Student: How does a nanobody grip an oily stretch of strand whose backbone also wants hydrogen bonds? The target is a DUF6894 domain-containing protein from Rhizobium.

Target sequence: MPRFYFNVVSDTGTVVDPDGSELATIEDARREAVQDARALMSQAILSGKDISARKIYICDEQGSLLLIVPFADTIRSAD

Starting nanobody: QVQLVESGGGLVQPGRSLRLSCAASGYSIRNMAMAWYRQAPGKQRELVASIDPLGVTKYADSVKGRFTISRDNGKNTVYLQMNSLKPEDTAVYYCNVLGGSYWGQGTQVTVSS

The two are predicted to dock like this:
Amino acid sequence: MPRFYFNVVSDTGTVVDPDGSELATIEDARREAVQDARALMSQAILSGKDISARKIYICDEQGSLLLIVPFADTIRSAD
Amino acid sequence: QVQLVESGGGLVQPGRSLRLSCAASGYSIRNMAMAWYRQAPGKQRELVASIDPLGVTKYADSVKGRFTISRDNGKNTVYLQMNSLKPEDTAVYYCNVLGGSYWGQGTQVTVSS
């Protein structure tokens, strides 16, 4: 199974995923990134922080950037 | 599931140019790495060019300096500009997400006198 790496990118730096996750498809990786982004935003909101400007960069084992998942795209826009 | 439709192929003489298009539907390709592949008769499909979400491009050695991959996220479309075409460029050309396993019909490019 392919291994995907989920790096969290912000204006202050990048939190690198050192281990990665074995997932069958890039779509599975996208779904995991969506869940991770929402969990992180939920925790940040409880501390009074808005981190929706962050992004997850999904990379392969060679370091190639396959997909960007912006935190803001994982939640619905306000009415 | 992304639906990808290739177009722009044809029969051309050596030294001429073609521009291929890959129109995507189903969802936005803005944040995805995209690629062009080609398959000549009797050969395995090979990666020709890729472009990542940040605009970083990579090319097979056989096409460097002659082919240019680009994207227009507003049109949800990826392009391959093919200059200085040679008979060995004859193939069916496919676009896909980078590393994708589902293939459309492709577009035939034939370079012949």
């Amino acid at each position: 199974m392919p291994r995907f790496y989920f790096n969290v990118v912000s204006d202050t730096g990048t939190v690198v995923d050192p281990d990665g996750s074995e997932l069958a498809t890039i779509e599975d990786a996208r779904r995991e990134a969506v869940q991770d982004a929402r969990a992180l935003m939920s925790q940040a909101i409880l501390s009074g922080k808005d981190i929706s400007a962050r992004k997850i960069y999904i990379c392969d084992e060679q370091g190639s950037l396959l997909l960007i998942v912006p935190f803001a795209d994982t939640i619905r826009s306000a009415d | 599931q992304v639906q990808l439709v290739e177009s722009g192929g044809g029969l051309v003489q050596p030294g001429r140019s073609l521009r291929l298009s890959c129109a995507a539907s189903g969802y936005s390709i803005r944040n995805m790495a995209m690629a062009w592949y080609r398959q000549a008769p009797g050969k395995q499909r090979e990666l020709v060019a890729s472009i990542d979400p940040l605009g970083v491009t990579k090319y097979a050695d056989s096409v460097k300096g002659r082919f240019t991959i680009s994207r227009d996220n507003g049109k949800n479309t990826v392009y391959l500009q093919m200059n200085s075409l040679k008979p060995e460029d004859t193939a069916v050309y496919y676009c896909n997400v980078l590393g994708g396993s589902y293939w459309g019909q492709g577009t035939q490019v034939t370079v012949s006198s």

Tutor: This one begins by pairing backbones, binder N31 with target I68 and binder A33 with target L66, while its side chains cover the target's L65 to I68. Binder K58 hydrogen-bonds to target S64. Numbering is sequential along each chain, with no antibody scheme. Every structure and change in binding here is predicted, not measured.

Student: The first step is Y27W+A33D+P53I. In CDR1, Y27 has no steady contact and A33 lies against target L66; P53 in CDR2 touches target L65 and I68. Should I expect binding to stay intact, or change?

Tutor: Expect a large change for the worse. No reliable bound arrangement emerges. A charge beside target L66 could be costly, as could losing the proline, but the three mutations cannot be separated.

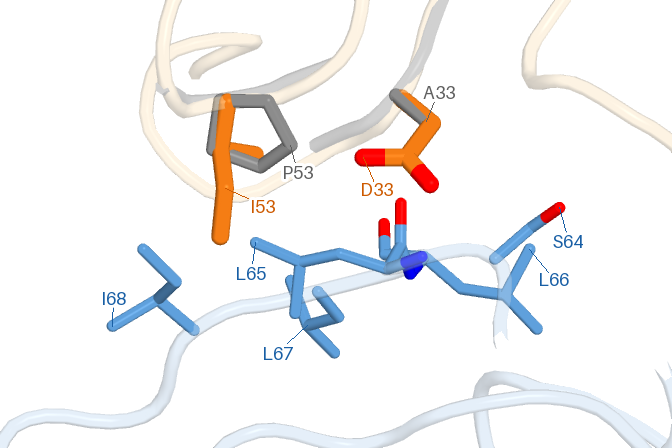
P53I and A33D overlaid on the earlier pose near target S64 to I68, with old side chains gray, new ones orange and target residues blue. Throughout, dashed lines are the polar contacts of just the one model drawn; some don't hold up in repeat predictions, and the text doesn't count them.

Student: I'm thinking about N31M. The binder's asparagine rests against target I68, besides pairing with its backbone. Worth it?

Tutor: Probably not; binding is predicted to fall. Methionine keeps both interactions, so the contacts don't explain the loss. An oily neighbor evidently doesn't guarantee that an oilier side chain helps.

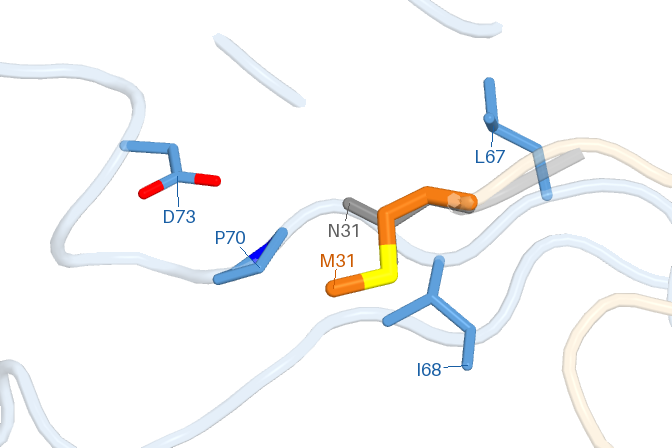
N31M beside target L67, I68, P70 and D73.

Student: Take A33L+P53D+L98W. A33 meets target L66, P53 meets target L65 and I68, and L98 in CDR3 grazes target L66. Does this variant retain less affinity than the incumbent, still our starting design?

Tutor: Yes, far less is predicted, and its placement is uncertain. Two larger side chains near target L66 and a charge beside the hydrophobic strand are all suspects, with none singled out.

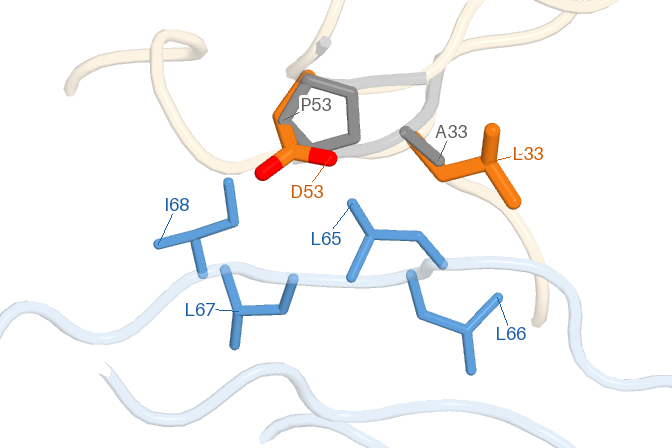
P53D and A33L overlaid on the earlier pose near target L65 to I68.

Student: Binder D52 in CDR2 only brushes target L65. Is my colleague right that D52V binds more poorly than the incumbent?

Tutor: The prediction agrees, by a wide margin, and offers no dependable complex. So light a contact doesn't explain that. Perhaps aspartate holds CDR2 in shape through hydrogen bonds that valine cannot make.

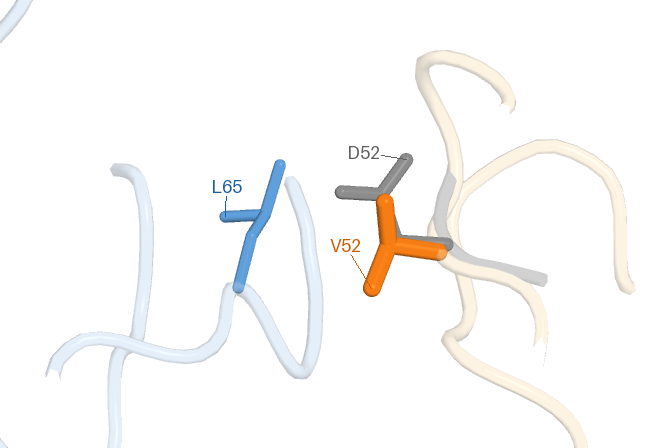
D52V beside target L65.

Student: What happens if we go with N31V, again replacing the asparagine that pairs with and leans on target I68?

Tutor: Predicted binding gets much weaker. Valine keeps those interactions and even adds contact with target L67. Since methionine also loses, I suspect asparagine suits the local shape of CDR1, which a side chain branching close to the backbone may disturb further.

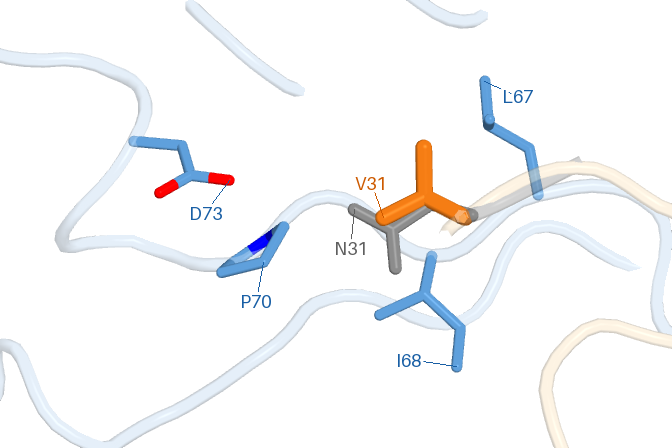
N31V with target L67, I68, P70 and D73.

Student: And N31R, at that same contact with target I68? Should I expect binding to hold or change?

Tutor: To change for the worse, in the model. Arginine preserves the target I68 interactions, reaches target P70 and forms a salt bridge with target D73. An exposed ion pair competes with water, and may not repay whatever asparagine provides. The incumbent keeps N31.

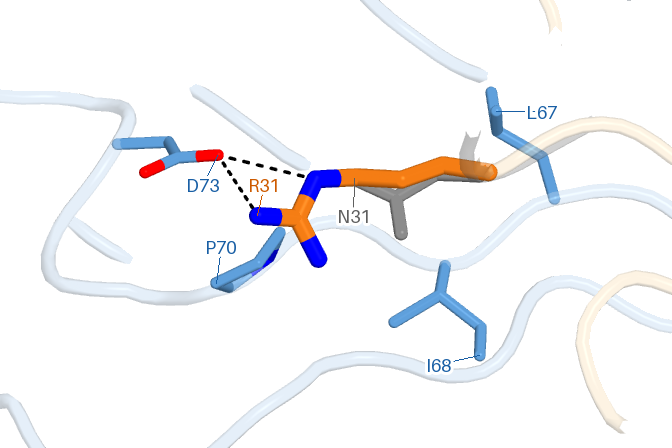
N31R with target L67, I68, P70 and D73.

Student: How about A33L alone? The alanine touches target L66 and bonds to its backbone. Worth trying?

Tutor: Probably not, as weaker binding is expected. Leucine makes the same bond and finds no new partner. Paired backbones may leave little room for bulk here. The loss is smaller than with A33L+P53D+L98W, so the other mutations apparently contribute there.

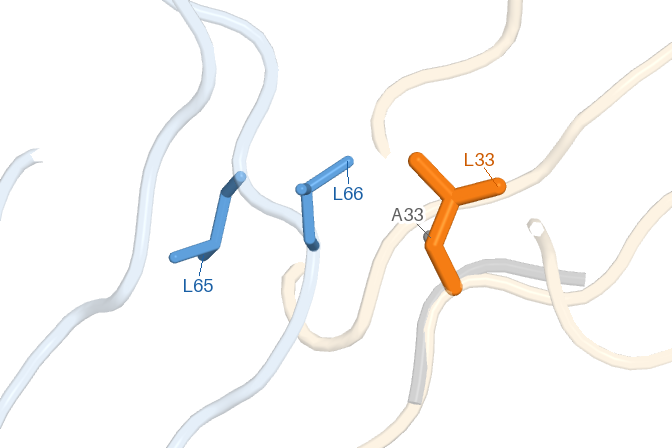
A33L beside target L65 and L66.

Student: Next is L54M+L98I+Y102W. L54 in CDR2 lies against target L65; in CDR3, L98 skims target L66 and Y102 has no stable partner. Does the variant retain less affinity than the incumbent?

Tutor: No, it is predicted to hold more, and becomes the incumbent. M54 shifts to target Y57, I98 settles against target L66, and W102 just reaches target E27. Elsewhere, binder Y27 now touches and hydrogen-bonds to target R30, while binder G99 makes a backbone bond with target I26. The grip seems to spread onto the helix, though no single mutation can take the credit.

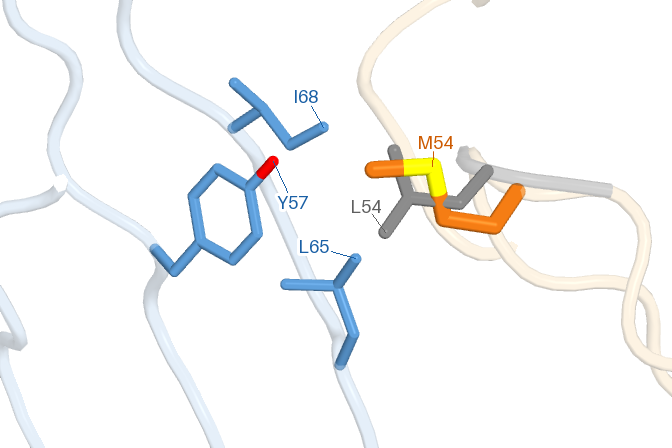
L54M with target Y57, L65 and I68.

Student: Binder G99 in CDR3 offers only that backbone bond to target I26. My colleague thinks G99M binds more poorly than the new incumbent. Is that true?

Tutor: No, predicted binding is comparable. Methionine keeps the bond and reaches target P2 and F4. There is room for a side chain, but immobilizing such a flexible one may cancel the benefit. G99 stays.

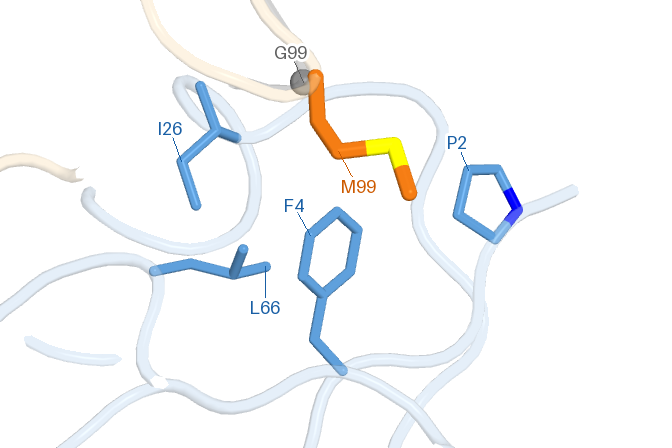
G99M with target P2, F4, I26 and L66.

Student: M32 in the binder's CDR1 rests on target L67. What does M32L do to binding?

Tutor: It weakens sharply in the prediction. Leucine still touches target L67, so the contacts give no clear cause. Its shorter, forked shape may fit poorly despite similar hydrophobicity.

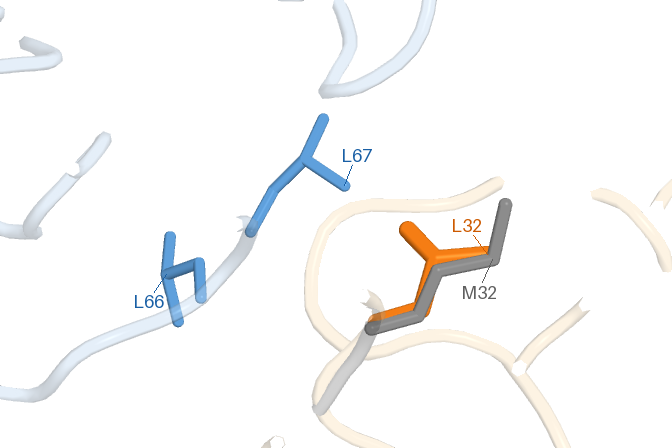
M32L beside target L66 and L67.

Student: Consider M32T+D52V+G99V. M32 meets target L67, D52 has a faint contact with target L65 at the outset, and G99 bonds to target I26. Will binding stay intact?

Tutor: Expect it to change greatly for the worse, with no trustworthy placement on the target. D52V does similar damage alone in the starting design and might suffice here, so we cannot judge the other two mutations.

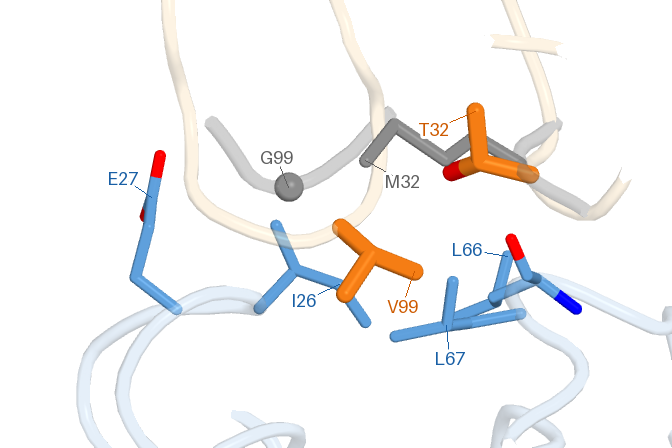
G99V and M32T overlaid on the earlier pose near target I26, E27, L66 and L67.

Student: I'm considering P53M, replacing the proline that nestles against target L65 and I68. Is it worth making?

Tutor: Probably not; a steep fall in binding is predicted, and the complex is no longer well defined. This isolates the proline, whose replacement also features in two earlier losses. Its ring probably both fixes the CDR2 turn and supplies a compact hydrophobic surface.

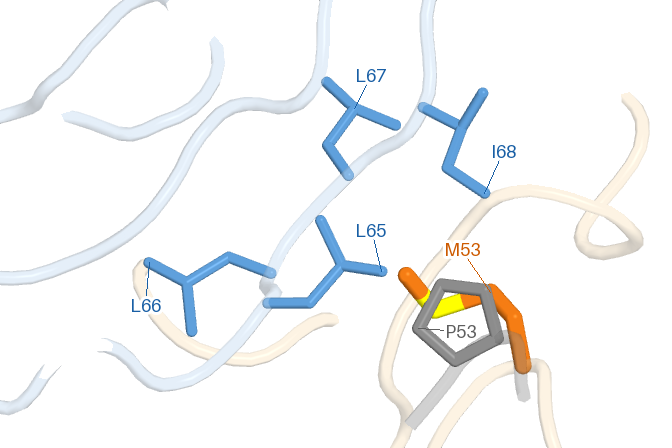
P53M overlaid on the earlier pose near target L65 to I68.

Student: Back to binder G99, with its backbone bond to target I26. Does G99Y retain less affinity than the incumbent?

Tutor: No, its computed affinity is higher, so it takes over as incumbent. Tyrosine preserves the bond and touches target P2, F4 and L66. Methionine reaches only the first two; a broad, rigid ring plausibly fills this hydrophobic patch more fully, with less flexibility to lose.

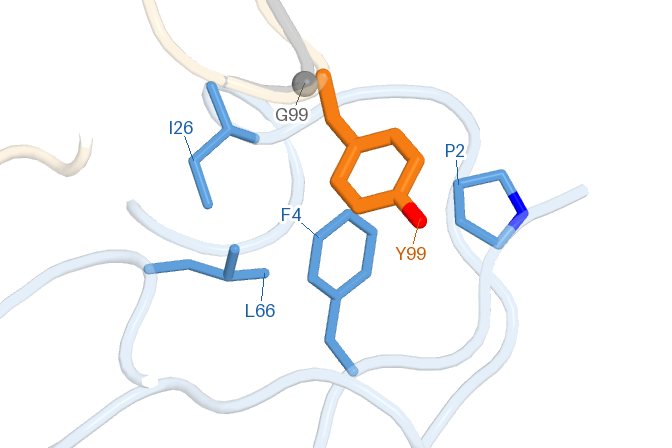
G99Y with target P2, F4, I26 and L66.

Student: Y99I would replace that ring, which spans target P2, F4 and L66 while its backbone bonds to target I26. My colleague expects poorer binding. Your opinion?

Tutor: The model sides with your colleague, and the loss is large. Isoleucine keeps only the target L66 contact. Binder V97 also leaves target I26, and binder S101 loses its hydrogen bonds to target E27. A short, branched side chain seems unable to span the patch and may displace CDR3. Y99 remains.

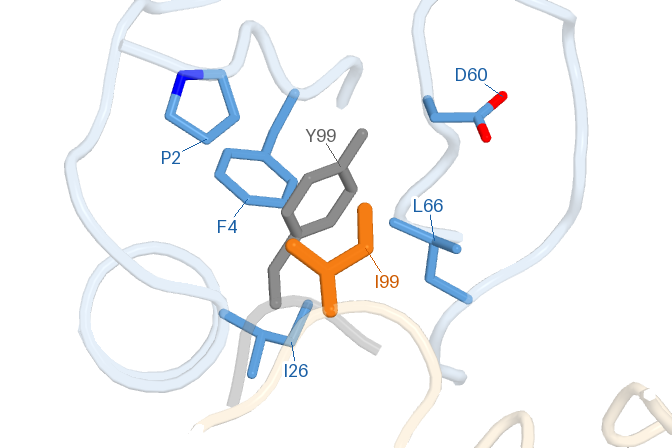
Y99I with target P2, F4, I26, D60 and L66.

Student: Its CDR3 neighbor G100 makes only glancing contact with target I26 and E27. What happens with G100R?

Tutor: Binding is predicted to weaken. Arginine lies against target E27 without forming a salt bridge. Binder S101 loses its bonds to that glutamate, and binder V97 loses target I26. Glycine's small size or backbone freedom probably lets the loop sit close to the helix.

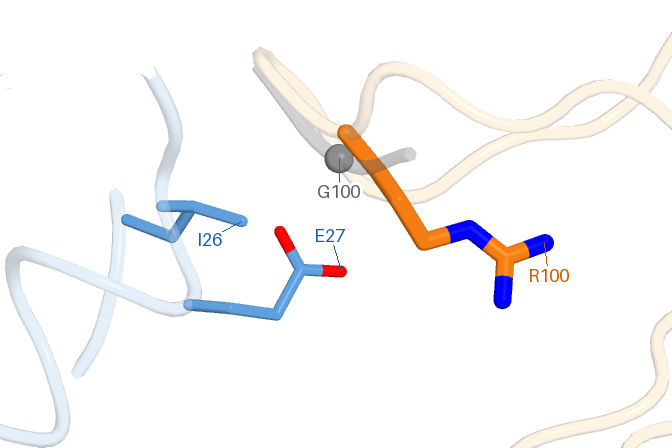
G100R beside target I26 and E27.

Student: Should I expect M32Y to leave binding intact or change it? The binder's methionine touches target L67.

Tutor: Change it, for the better, by prediction, making this the incumbent. Tyrosine keeps target L67 and adds target I26, although binder V97 gives up its own contact with that isoleucine. The ring appears to bridge strand and helix, a reach that leucine lacks.

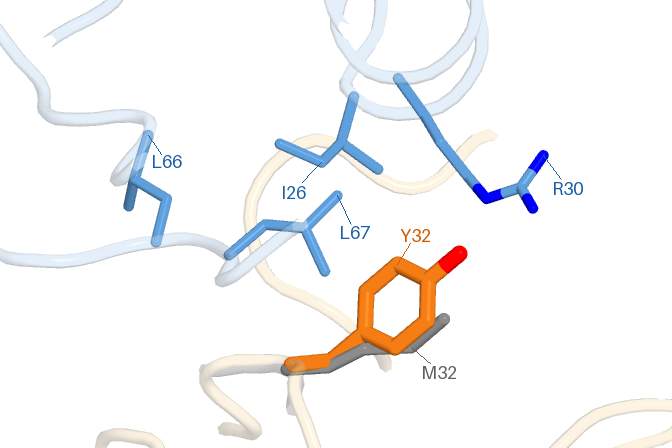
M32Y with target I26, R30, L66 and L67.

Student: Which design comes out best overall?

Tutor: The one carrying M32Y+L54M+L98I+G99Y+Y102W. Its predicted binding is far better than at the start, and its interface is modelled with confidence.

Final nanobody: QVQLVESGGGLVQPGRSLRLSCAASGYSIRNYAMAWYRQAPGKQRELVASIDPMGVTKYADSVKGRFTISRDNGKNTVYLQMNSLKPEDTAVYYCNVIYGSWWGQGTQVTVSS

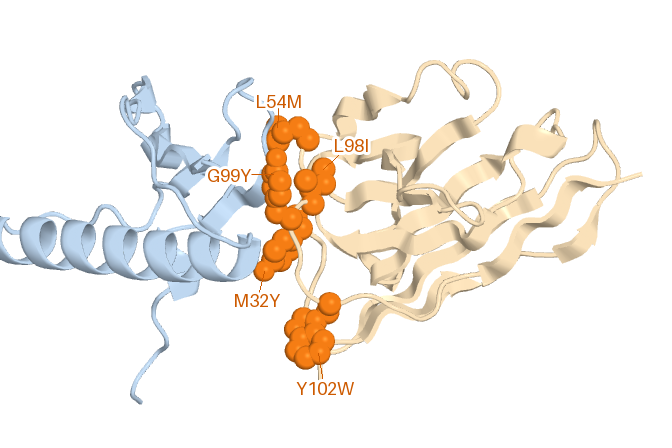
The whole final complex, with the target pale blue, the binder pale orange and side chains that differ from the start as orange spheres.

Student: So what does this target want from a binder?

Tutor: The predictions favor backbone pairing surrounded by well-fitted hydrophobic contacts. Binder N31 and A33 pair with target I68 and L66, and do best as asparagine and a small alanine. Aromatic rings are favored where they bridge parts of the target: binder Y32 across target I26 and L67, and binder Y99 across target P2, F4 and L66, with a backbone bond to target I26.

In CDR2, they favor keeping aspartate at 52 and proline at 53 against target L65, with binder K58 bonding to target S64. In CDR3, hydrophobic I98 covers target L66, and glycine at 100 seems to let S101 bond to target E27. I98, M54 and W102 are supported only as a group, and the last two make no firm contact in the final model.

The predictions argue against bulk at binder position 33, leucine at 32, isoleucine at 99, and arginine at 31 or 100, even with a target acid nearby. Extra contacts or greater hydrophobicity alone are poor guides; the side chain's shape has to suit its place.